Designing a nanobody against HypA, mutant by mutant

A histidine on a helix of HypA, a bacterial nickel chaperone for hydrogenase maturation, offers a binder both a hydrogen-bonding partner and a flat ring to lean against. Beside it runs a strand rich in charged residues, its backbone available for pairing. Our binder is a nanobody that spans helix and strand.

The target sequence: MHDLHEADRILKLVLDHAERNNFKKVTKIIIGLGNIIEHGLNIDPDNLKFNISMLARETKADEAEIVVEKIDGDTWELKEIEGDKNI

The starting nanobody: EVQLLESGGGEVQPGGSLRLSCAASGFTISSHAMSWYRQAPGKQREWVSTIRSDGRTYYAESVKGRFTISRDNAKNTLYLQMSSLRAEDTAVYYCARGIYEGDVFIRGSPDVWGQGTLVTVKP

This is the structural model for those sequences.
């Protein structure tokens, strides 16, 4: 599924930012999602959230709140992460 | 030297208003995300509000509709207008400079903090 591939790319970027900032936990992820069409279908925001949450299990981003905002264009962007340096 | 200095704290009755100021020196506040945090006695510091370099504003749910973050770029000063104050708003309020990595805002990792200003809402 192309949704799973994009979810993996997004999560890897999130975890890279978390590592660089010494976060122990990622608590929130905000993603901008445009009109990405794969095999005749738009990427569904709810499926993207679900796939990221599944891939995030047992990572620093496990149980993070995932927000998907609509943006213009045919791509996605990572807008923000929130993390906590203390557990 | 980069510095943030908060002022405007004090005692206020419930339902009252205060405006906090944060004077920045050593950098241009409009080039950064700027935030307010607060720490009540015996509690962990918590995020209150952020204004991003592009002017977008964000608020913790507990303060939405009561607090307004703003800035004056000519004075290099960040503000927090607080209204409808409640006892649970009693805290030391801190101004903080946030960071970006590329276009990604990294919340929870401020790199500069002020010394804080005390706000007390009387019971």
């Amino acid at each position: 599924m192309h949704d799973l591939h994009e979810a993996d790319r997004i999560l890897k970027l999130v975890l890279d930012h978390a590592e660089r900032n010494n976060f122990k936990k990622v608590t929130k992820i905000i993603i901008g999602l445009g009109n990405i069409i794969e095999h005749g279908l738009n990427i569904d925001p709810d499926n993207l959230k679900f796939n990221i949450s599944m891939l995030a299990r047992e990572t620093k981003a496990d149980e993070a709140e995932i927000v998907v905002e609509k943006i213009d264009g045919d791509t996605w962007e990572l807008k923000e992460i929130e993390g906590d340096k203390n557990i | 030297e980069v510095q943030l200095l908060e002022s405007g704290g004090g005692e206020v009755q419930p339902g009252g208003s205060l405006r906090l100021s944060c004077a920045a020196s050593g950098f241009t506040i409009s080039s950064h995300a700027m935030s307010w945090y607060r720490q009540a006695p015996g509690k962990q510091r918590e995020w209150v509000s952020t204004i991003r370099s592009d002017g977008r504003t964000y608020y913790a749910e507990s303060v939405k509709g009561r607090f307004t973050i703003s800035r004056d770029n000519a004075k290099n000063t960040l503000y927090l207008q607080m209204s409808s104050l409640r006892a649970e708003d009693t805290a030391v309020y801190y101004c903080a400079r946030g960071i970006y990595e590329g276009d990604v805002f990294i919340r929870g990792s401020p790199d500069v903090w002020g010394q804080g200003t005390l706000v007390t809402v009387k019971p």

Every structure and binding outcome here is a computer prediction, with no laboratory measurement behind it. Residues are numbered sequentially along each chain, rather than by an antibody scheme.

At the start, the nanobody's CDR3 loop makes most of the contacts. Its F105 and R107 pair backbones with target K79, I81 and G83, while its E101, V104 and I106 gather around that histidine, H17. Each mutant is built on the best design so far, called the template, and mutations are always in the binder.

1. Problem: Any binding penalty from D103Y+V104K+I106L? Solution: Yes, a penalty is predicted. In the template, V104 rests against target H17, L78 and E80, I106 nestles among H17, N21, F23 and I81, and D103 only grazes K79. The mutant cannot be placed reliably on the target. A lysine may be costly where valine made nonpolar contacts, but the three mutations cannot be judged separately.

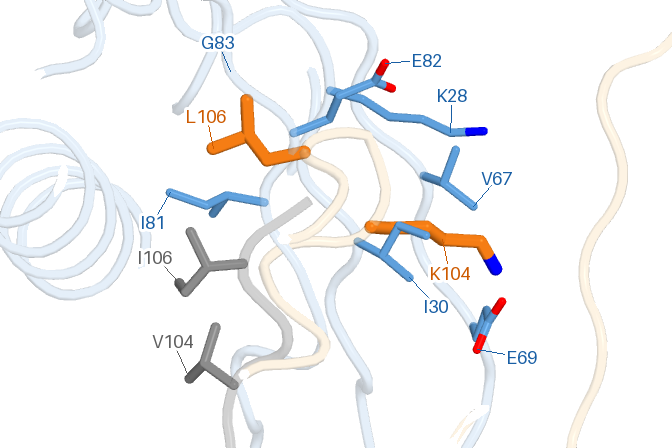
I106L and V104K overlaid on the template's pose near target K28, I81 and E82, with old side chains gray, new ones orange and target residues blue. Only one of the repeated predictions is pictured each time, with dashes for its possible hydrogen bonds; some don't hold up in repeat predictions, and the text doesn't count them.

2. Problem: Tighter or looser binding after R52E+I99L+R107Y? Solution: Looser, in the prediction. Binder R52 and I99 hardly reach the target, whereas R107 forms salt bridges with target E80 and E82. Tyrosine cannot make those, but with no dependable pose and two accompanying mutations, the cause stays open.

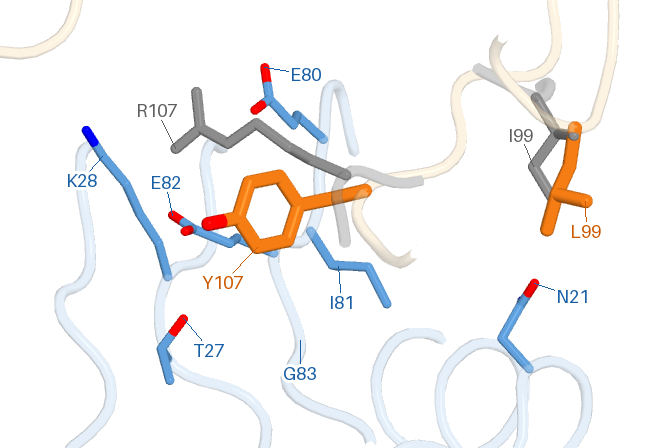
R107Y and I99L overlaid on the template's pose, with target N21, K28, E80 and E82.

3. Problem: Is it true that R52Y+E101I+V104T would leave binding unaffected? Solution: No, predicted binding drops. The template's E101 hydrogen-bonds to target H17 and N21 and pairs its charge with R20. Isoleucine can do neither, and threonine adds polarity at 104. Either might matter, as might the tyrosine, but the modelled complex is too uncertain to tell.

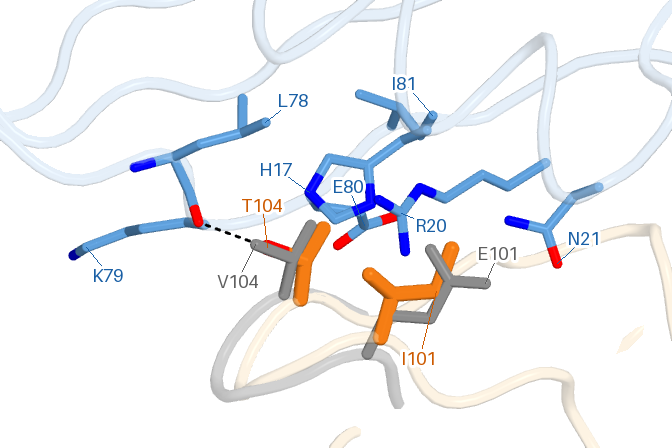
E101I and V104T with target H17, R20, N21 and L78.

4. Problem: After G108S, how well does this nanobody bind? Solution: Probably less well than before, the model suggests. Binder G108 only brushes target F23, G83 and K85, yet the serine version finds no settled position. Perhaps the loop needs glycine's small size or backbone freedom; the contacts alone do not explain it.

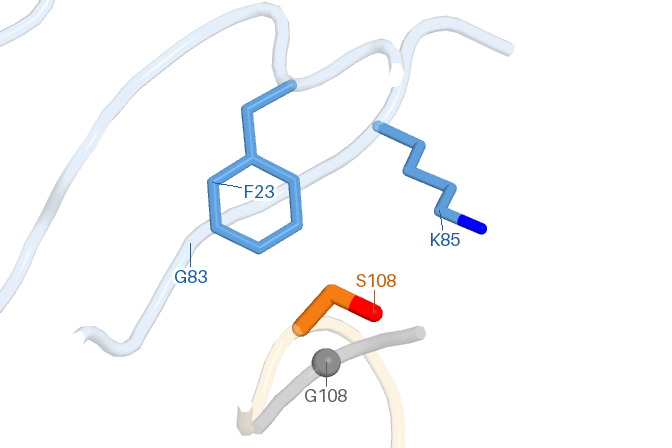
G108S beside target F23, G83 and K85.

5. Problem: Is binding gained or reduced with I106R? Solution: Reduced, as computed. Binder I106 sits between H17 and N21 of the target helix and the target's nonpolar F23 and I81. Arginine gives no trustworthy pose, plausibly because a long, charged chain fits poorly where a compact hydrocarbon lay.

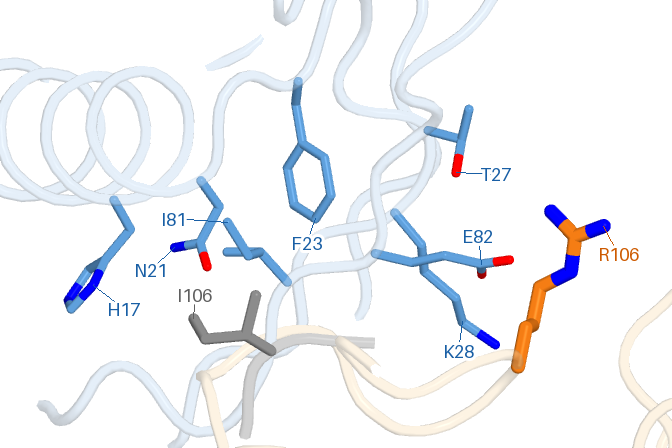
I106R overlaid on the template's pose, with target H17, N21, F23 and I81.

6. Problem: Hypothetically, would R52H make the nanobody worse at binding or better? Solution: Better, by prediction, and this mutant becomes the template. In CDR2, R52 skims target K79 and E80, while histidine keeps no lasting contact. Elsewhere, binder E101 now leans against target R20. Less positive charge near target K79 may help, though the contacts offer no firm explanation.

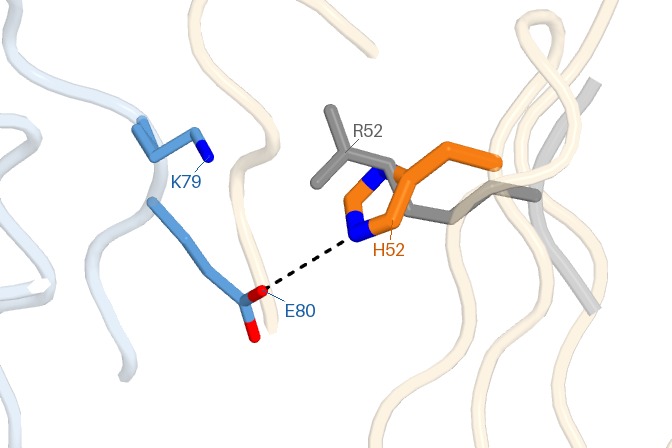
R52H near target K79 and E80.

7. Problem: Any binding penalty from R107N? Solution: None; it is a large predicted bonus, and R107N joins the template. Arginine forms salt bridges with target E80 and E82 but also lies near the positive K28. Asparagine hydrogen-bonds to E80, lies against both glutamates and keeps the backbone pairing with target I81 and G83. A short, neutral, polar side chain seems to suit this strand better than a long cation.

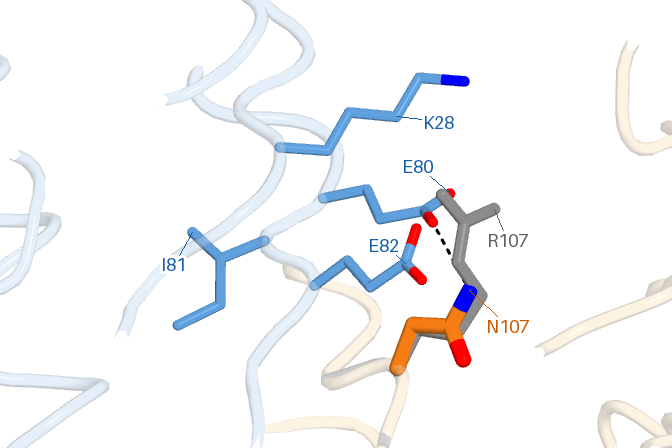
R107N with target K28, E80, I81 and E82.

8. Problem: Tighter or looser binding after V104T? Solution: Much looser, according to the model. Threonine is nearly valine's shape, with a hydroxyl replacing a methyl, yet the mutant has no reliable placement. Valine's contact with target H17, L78 and E80 therefore seems to depend on being nonpolar, since a hydroxyl is costly to take out of water.

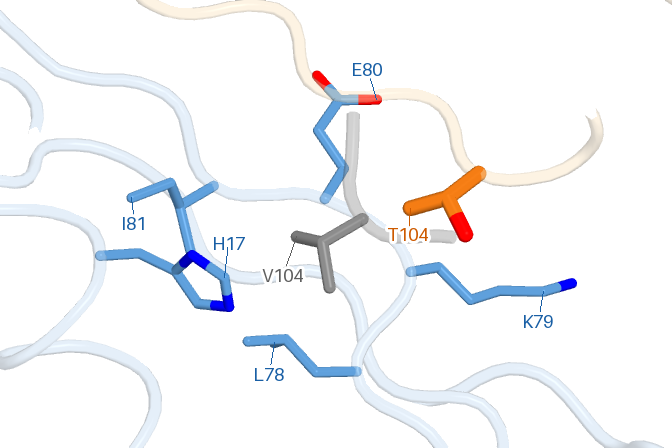
V104T overlaid on the template's pose, with target H17, L78 and E80.

9. Problem: Is it true that E101M would leave binding unaffected? Solution: No, computed binding drops steeply. Glutamate's hydrogen bonds to target H17 and N21 and its salt bridge to R20 vanish, leaving methionine simply resting against R20. The pose also shifts: binder I106 loses target H17, and binder S109 loses target N21. The carboxylate likely holds the loop in register with the helix.

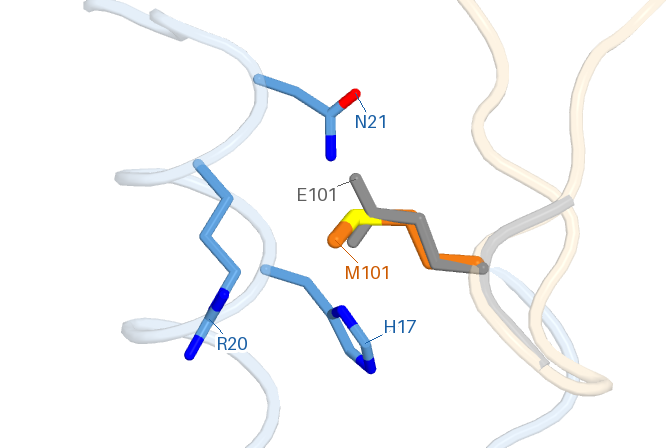
E101M facing target H17, R20 and N21.

10. Problem: After I106F, how well does this nanobody bind? Solution: Probably far less well, going by the prediction. Phenylalanine is hydrophobic like isoleucine, but no convincing complex emerges. The space among target H17, N21, F23 and I81 may be too tight for a rigid ring, which would make shape as important as greasiness.

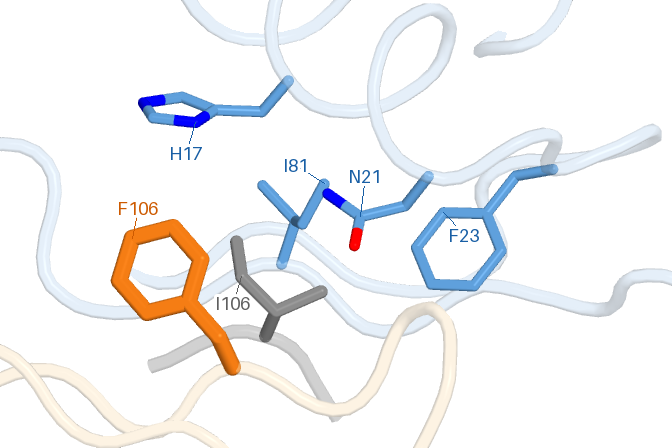
I106F overlaid on the template's pose among target H17, N21, F23 and I81.

11. Problem: Is binding gained or reduced with V104N? Solution: Greatly reduced, in the model. An amide replaces the hydrocarbon that lay against target H17, L78 and E80, and the pose becomes uncertain. This echoes threonine and strengthens the inference that polar groups are unwelcome here.

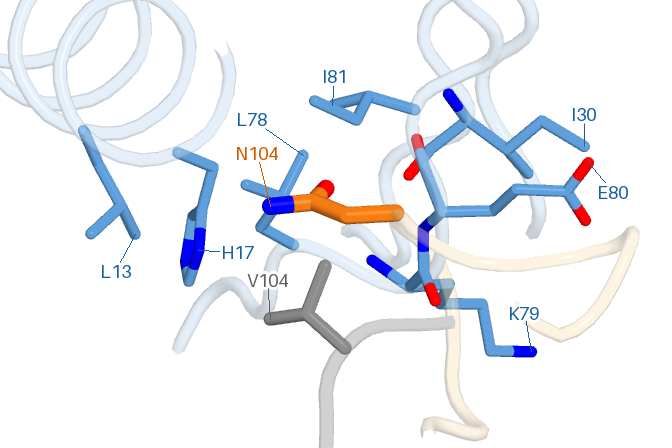
V104N overlaid on the template's pose near target H17, L78 and E80.

12. Problem: Hypothetically, would E101Y+F105K+S109Q make binding worse or better? Solution: Far worse, as predicted. In the template, E101 engages the target helix, F105 lies over target E80, and S109 hydrogen-bonds to target N21 and K85. The mutant's position is unresolved. Losing the glutamate could be enough, given E101M, but the other mutations may contribute.

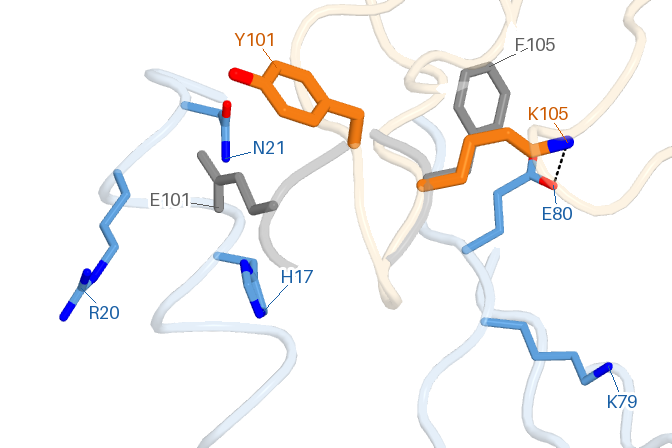
F105K and E101Y with target H17, R20, N21, K79 and E80.

13. Problem: Any binding penalty from I106T? Solution: Yes, a heavy one is predicted. Threonine keeps isoleucine's branching but is shorter and more polar, and it yields no dependable pose. It presumably covers target F23 and I81 less well while putting a hydroxyl beside them.

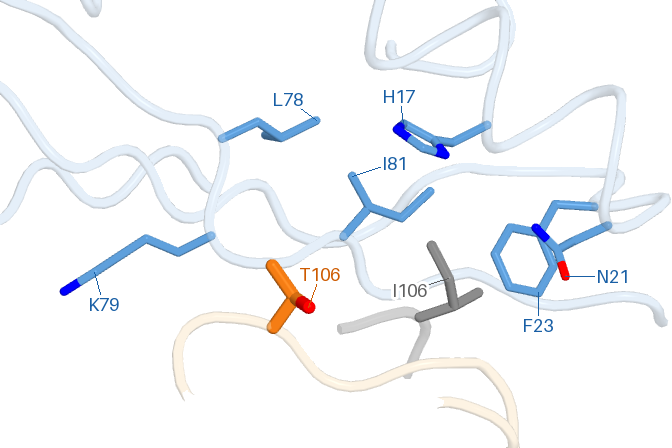
I106T overlaid on the template's pose, with target H17, N21, F23 and I81.

14. Problem: Tighter or looser binding after V104H? Solution: Far looser, by computation. Histidine is both larger and more polar than the valine touching target H17, L78 and E80, and the model cannot settle on a complex. As with threonine and asparagine, giving up a small nonpolar side chain appears costly.

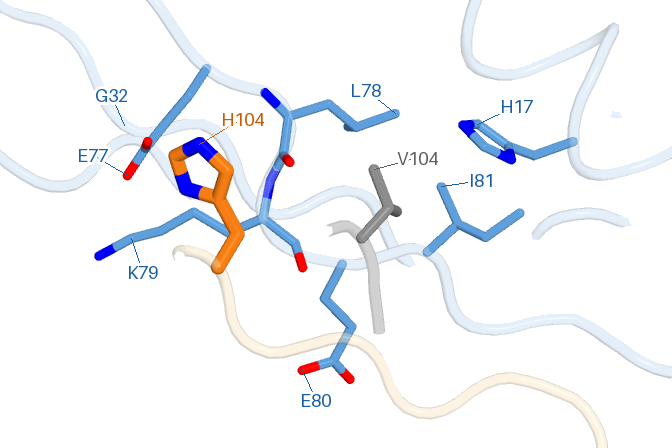
V104H overlaid on the template's pose beside target H17, L78 and E80.

15. Problem: Is it true that N107K would leave binding unaffected? Solution: No, expected binding falls sharply. Lysine keeps the backbone pairing and restores salt bridges to target E80 and E82, but gives up asparagine's hydrogen bond and snug fit against E80. Arginine behaves similarly. Surface salt bridges often earn little, because water competes for the charges and a flexible chain must be held still, and that may apply here.

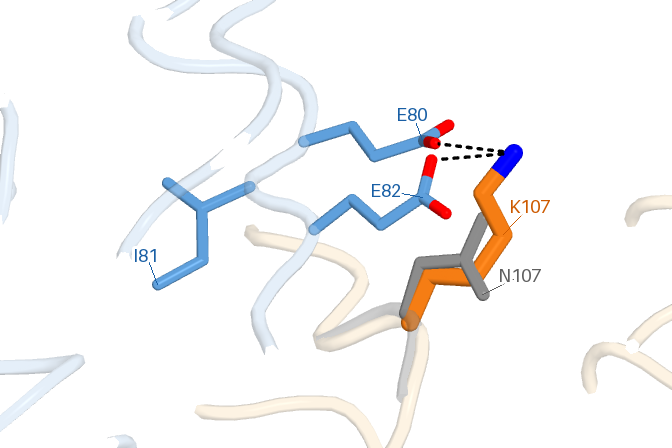
N107K with target E80, I81 and E82.

16. Problem: After S53K+Y58E+I99K, how well does this nanobody bind? Solution: Probably far better, the model says, and all three mutations enter the template. Y58 had no steady contact, but E58 forms a salt bridge with target K28, despite the nearby negative E82. K99 hydrogen-bonds to target N21, which I99 only grazed, while position 53 still has no regular partner. In the binder's framework, R45 gains a backbone hydrogen bond and close contact with target I87, and W47 meets target K85. Binder S109 lets go of target N21 and loses its hydrogen bond to K85. The wider footprint plausibly explains the gain, though no single mutation can claim it.

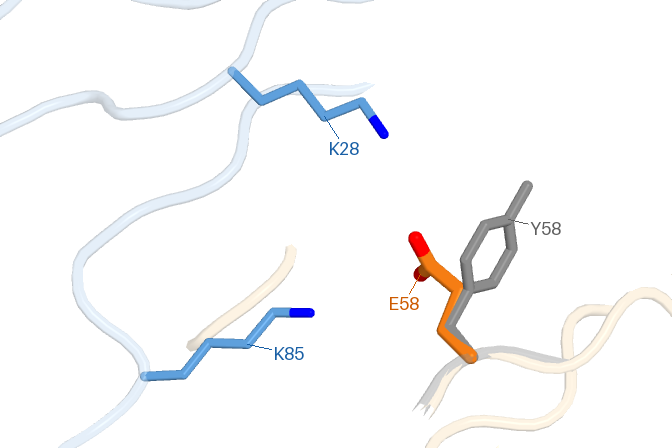
Y58E with target K28 and K85, the old binder overlaid on the new pose.

17. Problem: Is binding gained or reduced with E101Q+F105L+N107S? Solution: Strongly reduced, in the prediction. Q101 still hydrogen-bonds to target H17 and N21 but has no salt bridge to R20. L105 keeps phenylalanine's contacts, while S107 loses the hydrogen bond to target E82 and the backbone link to G83. Binder R45 and W47 also release the target's tail. Modest losses may be adding up, with each mutation's share unknown.

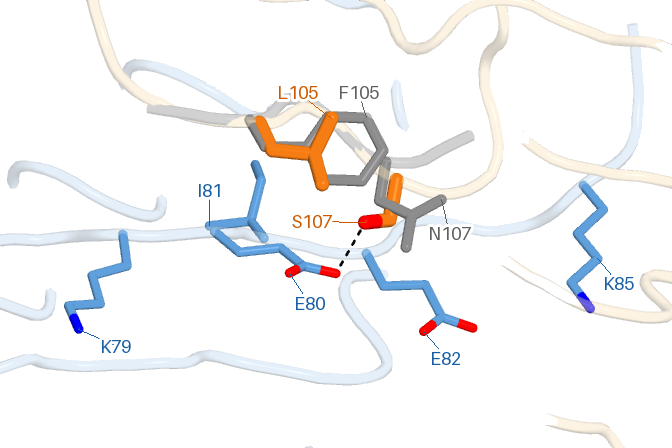
N107S and F105L along target K79, E80, I81 and E82.

18. Problem: Hypothetically, would S109L make binding worse or better? Solution: Neither; predicted binding is about the same, so the template keeps serine. Leucine retains the contact with target F23 and adds N21, and binder W47 gains a backbone hydrogen bond to target N86. Extra contacts do not always bring an advantage.

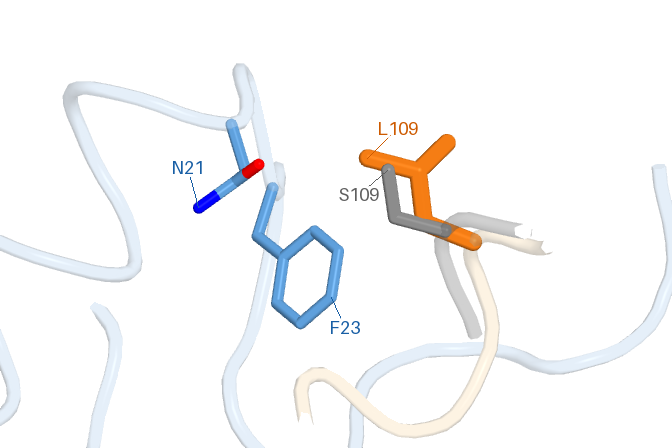
S109L beside target N21 and F23.

19. Problem: Any binding penalty from I106Q? Solution: Yes, a large one is computed. Glutamine brings a polar amide to the spot among target H17, N21, F23 and I81, and no reliable pose results. Together with arginine, phenylalanine and threonine, it suggests that both isoleucine's shape and its nonpolar character count.

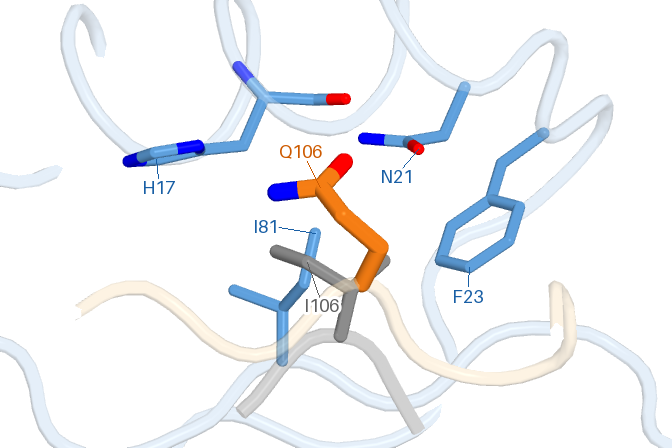
I106Q overlaid on the template's pose among target H17, N21, F23 and I81.

The best design overall is mutant 16, which carries R52H+S53K+Y58E+I99K+R107N. It is predicted to bind far better than the starting nanobody, and its interface is modelled with confidence.

Its sequence: EVQLLESGGGEVQPGGSLRLSCAASGFTISSHAMSWYRQAPGKQREWVSTIHKDGRTEYAESVKGRFTISRDNAKNTLYLQMSSLRAEDTAVYYCARGKYEGDVFINGSPDVWGQGTLVTVKP

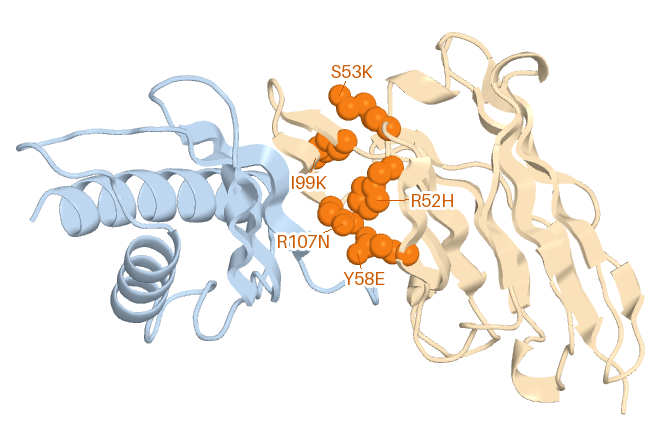
The whole final complex, with the target pale blue, the binder pale orange and side chains that differ from the start as orange spheres.

So what does HypA want from a binder? The predictions favor a CDR3 that pairs its backbone with the target strand through positions 105 and 107 while holding the helix alongside. They favor glutamate at 101 for target H17, R20 and N21, a small nonpolar valine at 104 against target H17 and L78, and isoleucine at 106 against target F23 and I81. At 107 they prefer neutral asparagine, even beside target E80 and E82, and at 108 glycine over serine.

Around that core, they favor histidine over arginine at binder position 52. They also favor K53, E58 and K99 as a set, which comes with links to target K28 and N21 and framework contact with the target's tail. Position 109 accepts serine or leucine. The changes to avoid, on these predictions, are polar side chains at 104 or 106, a bulky ring at 106, loss of the acid at 101, and a long positive side chain at 107, however inviting its salt bridges look.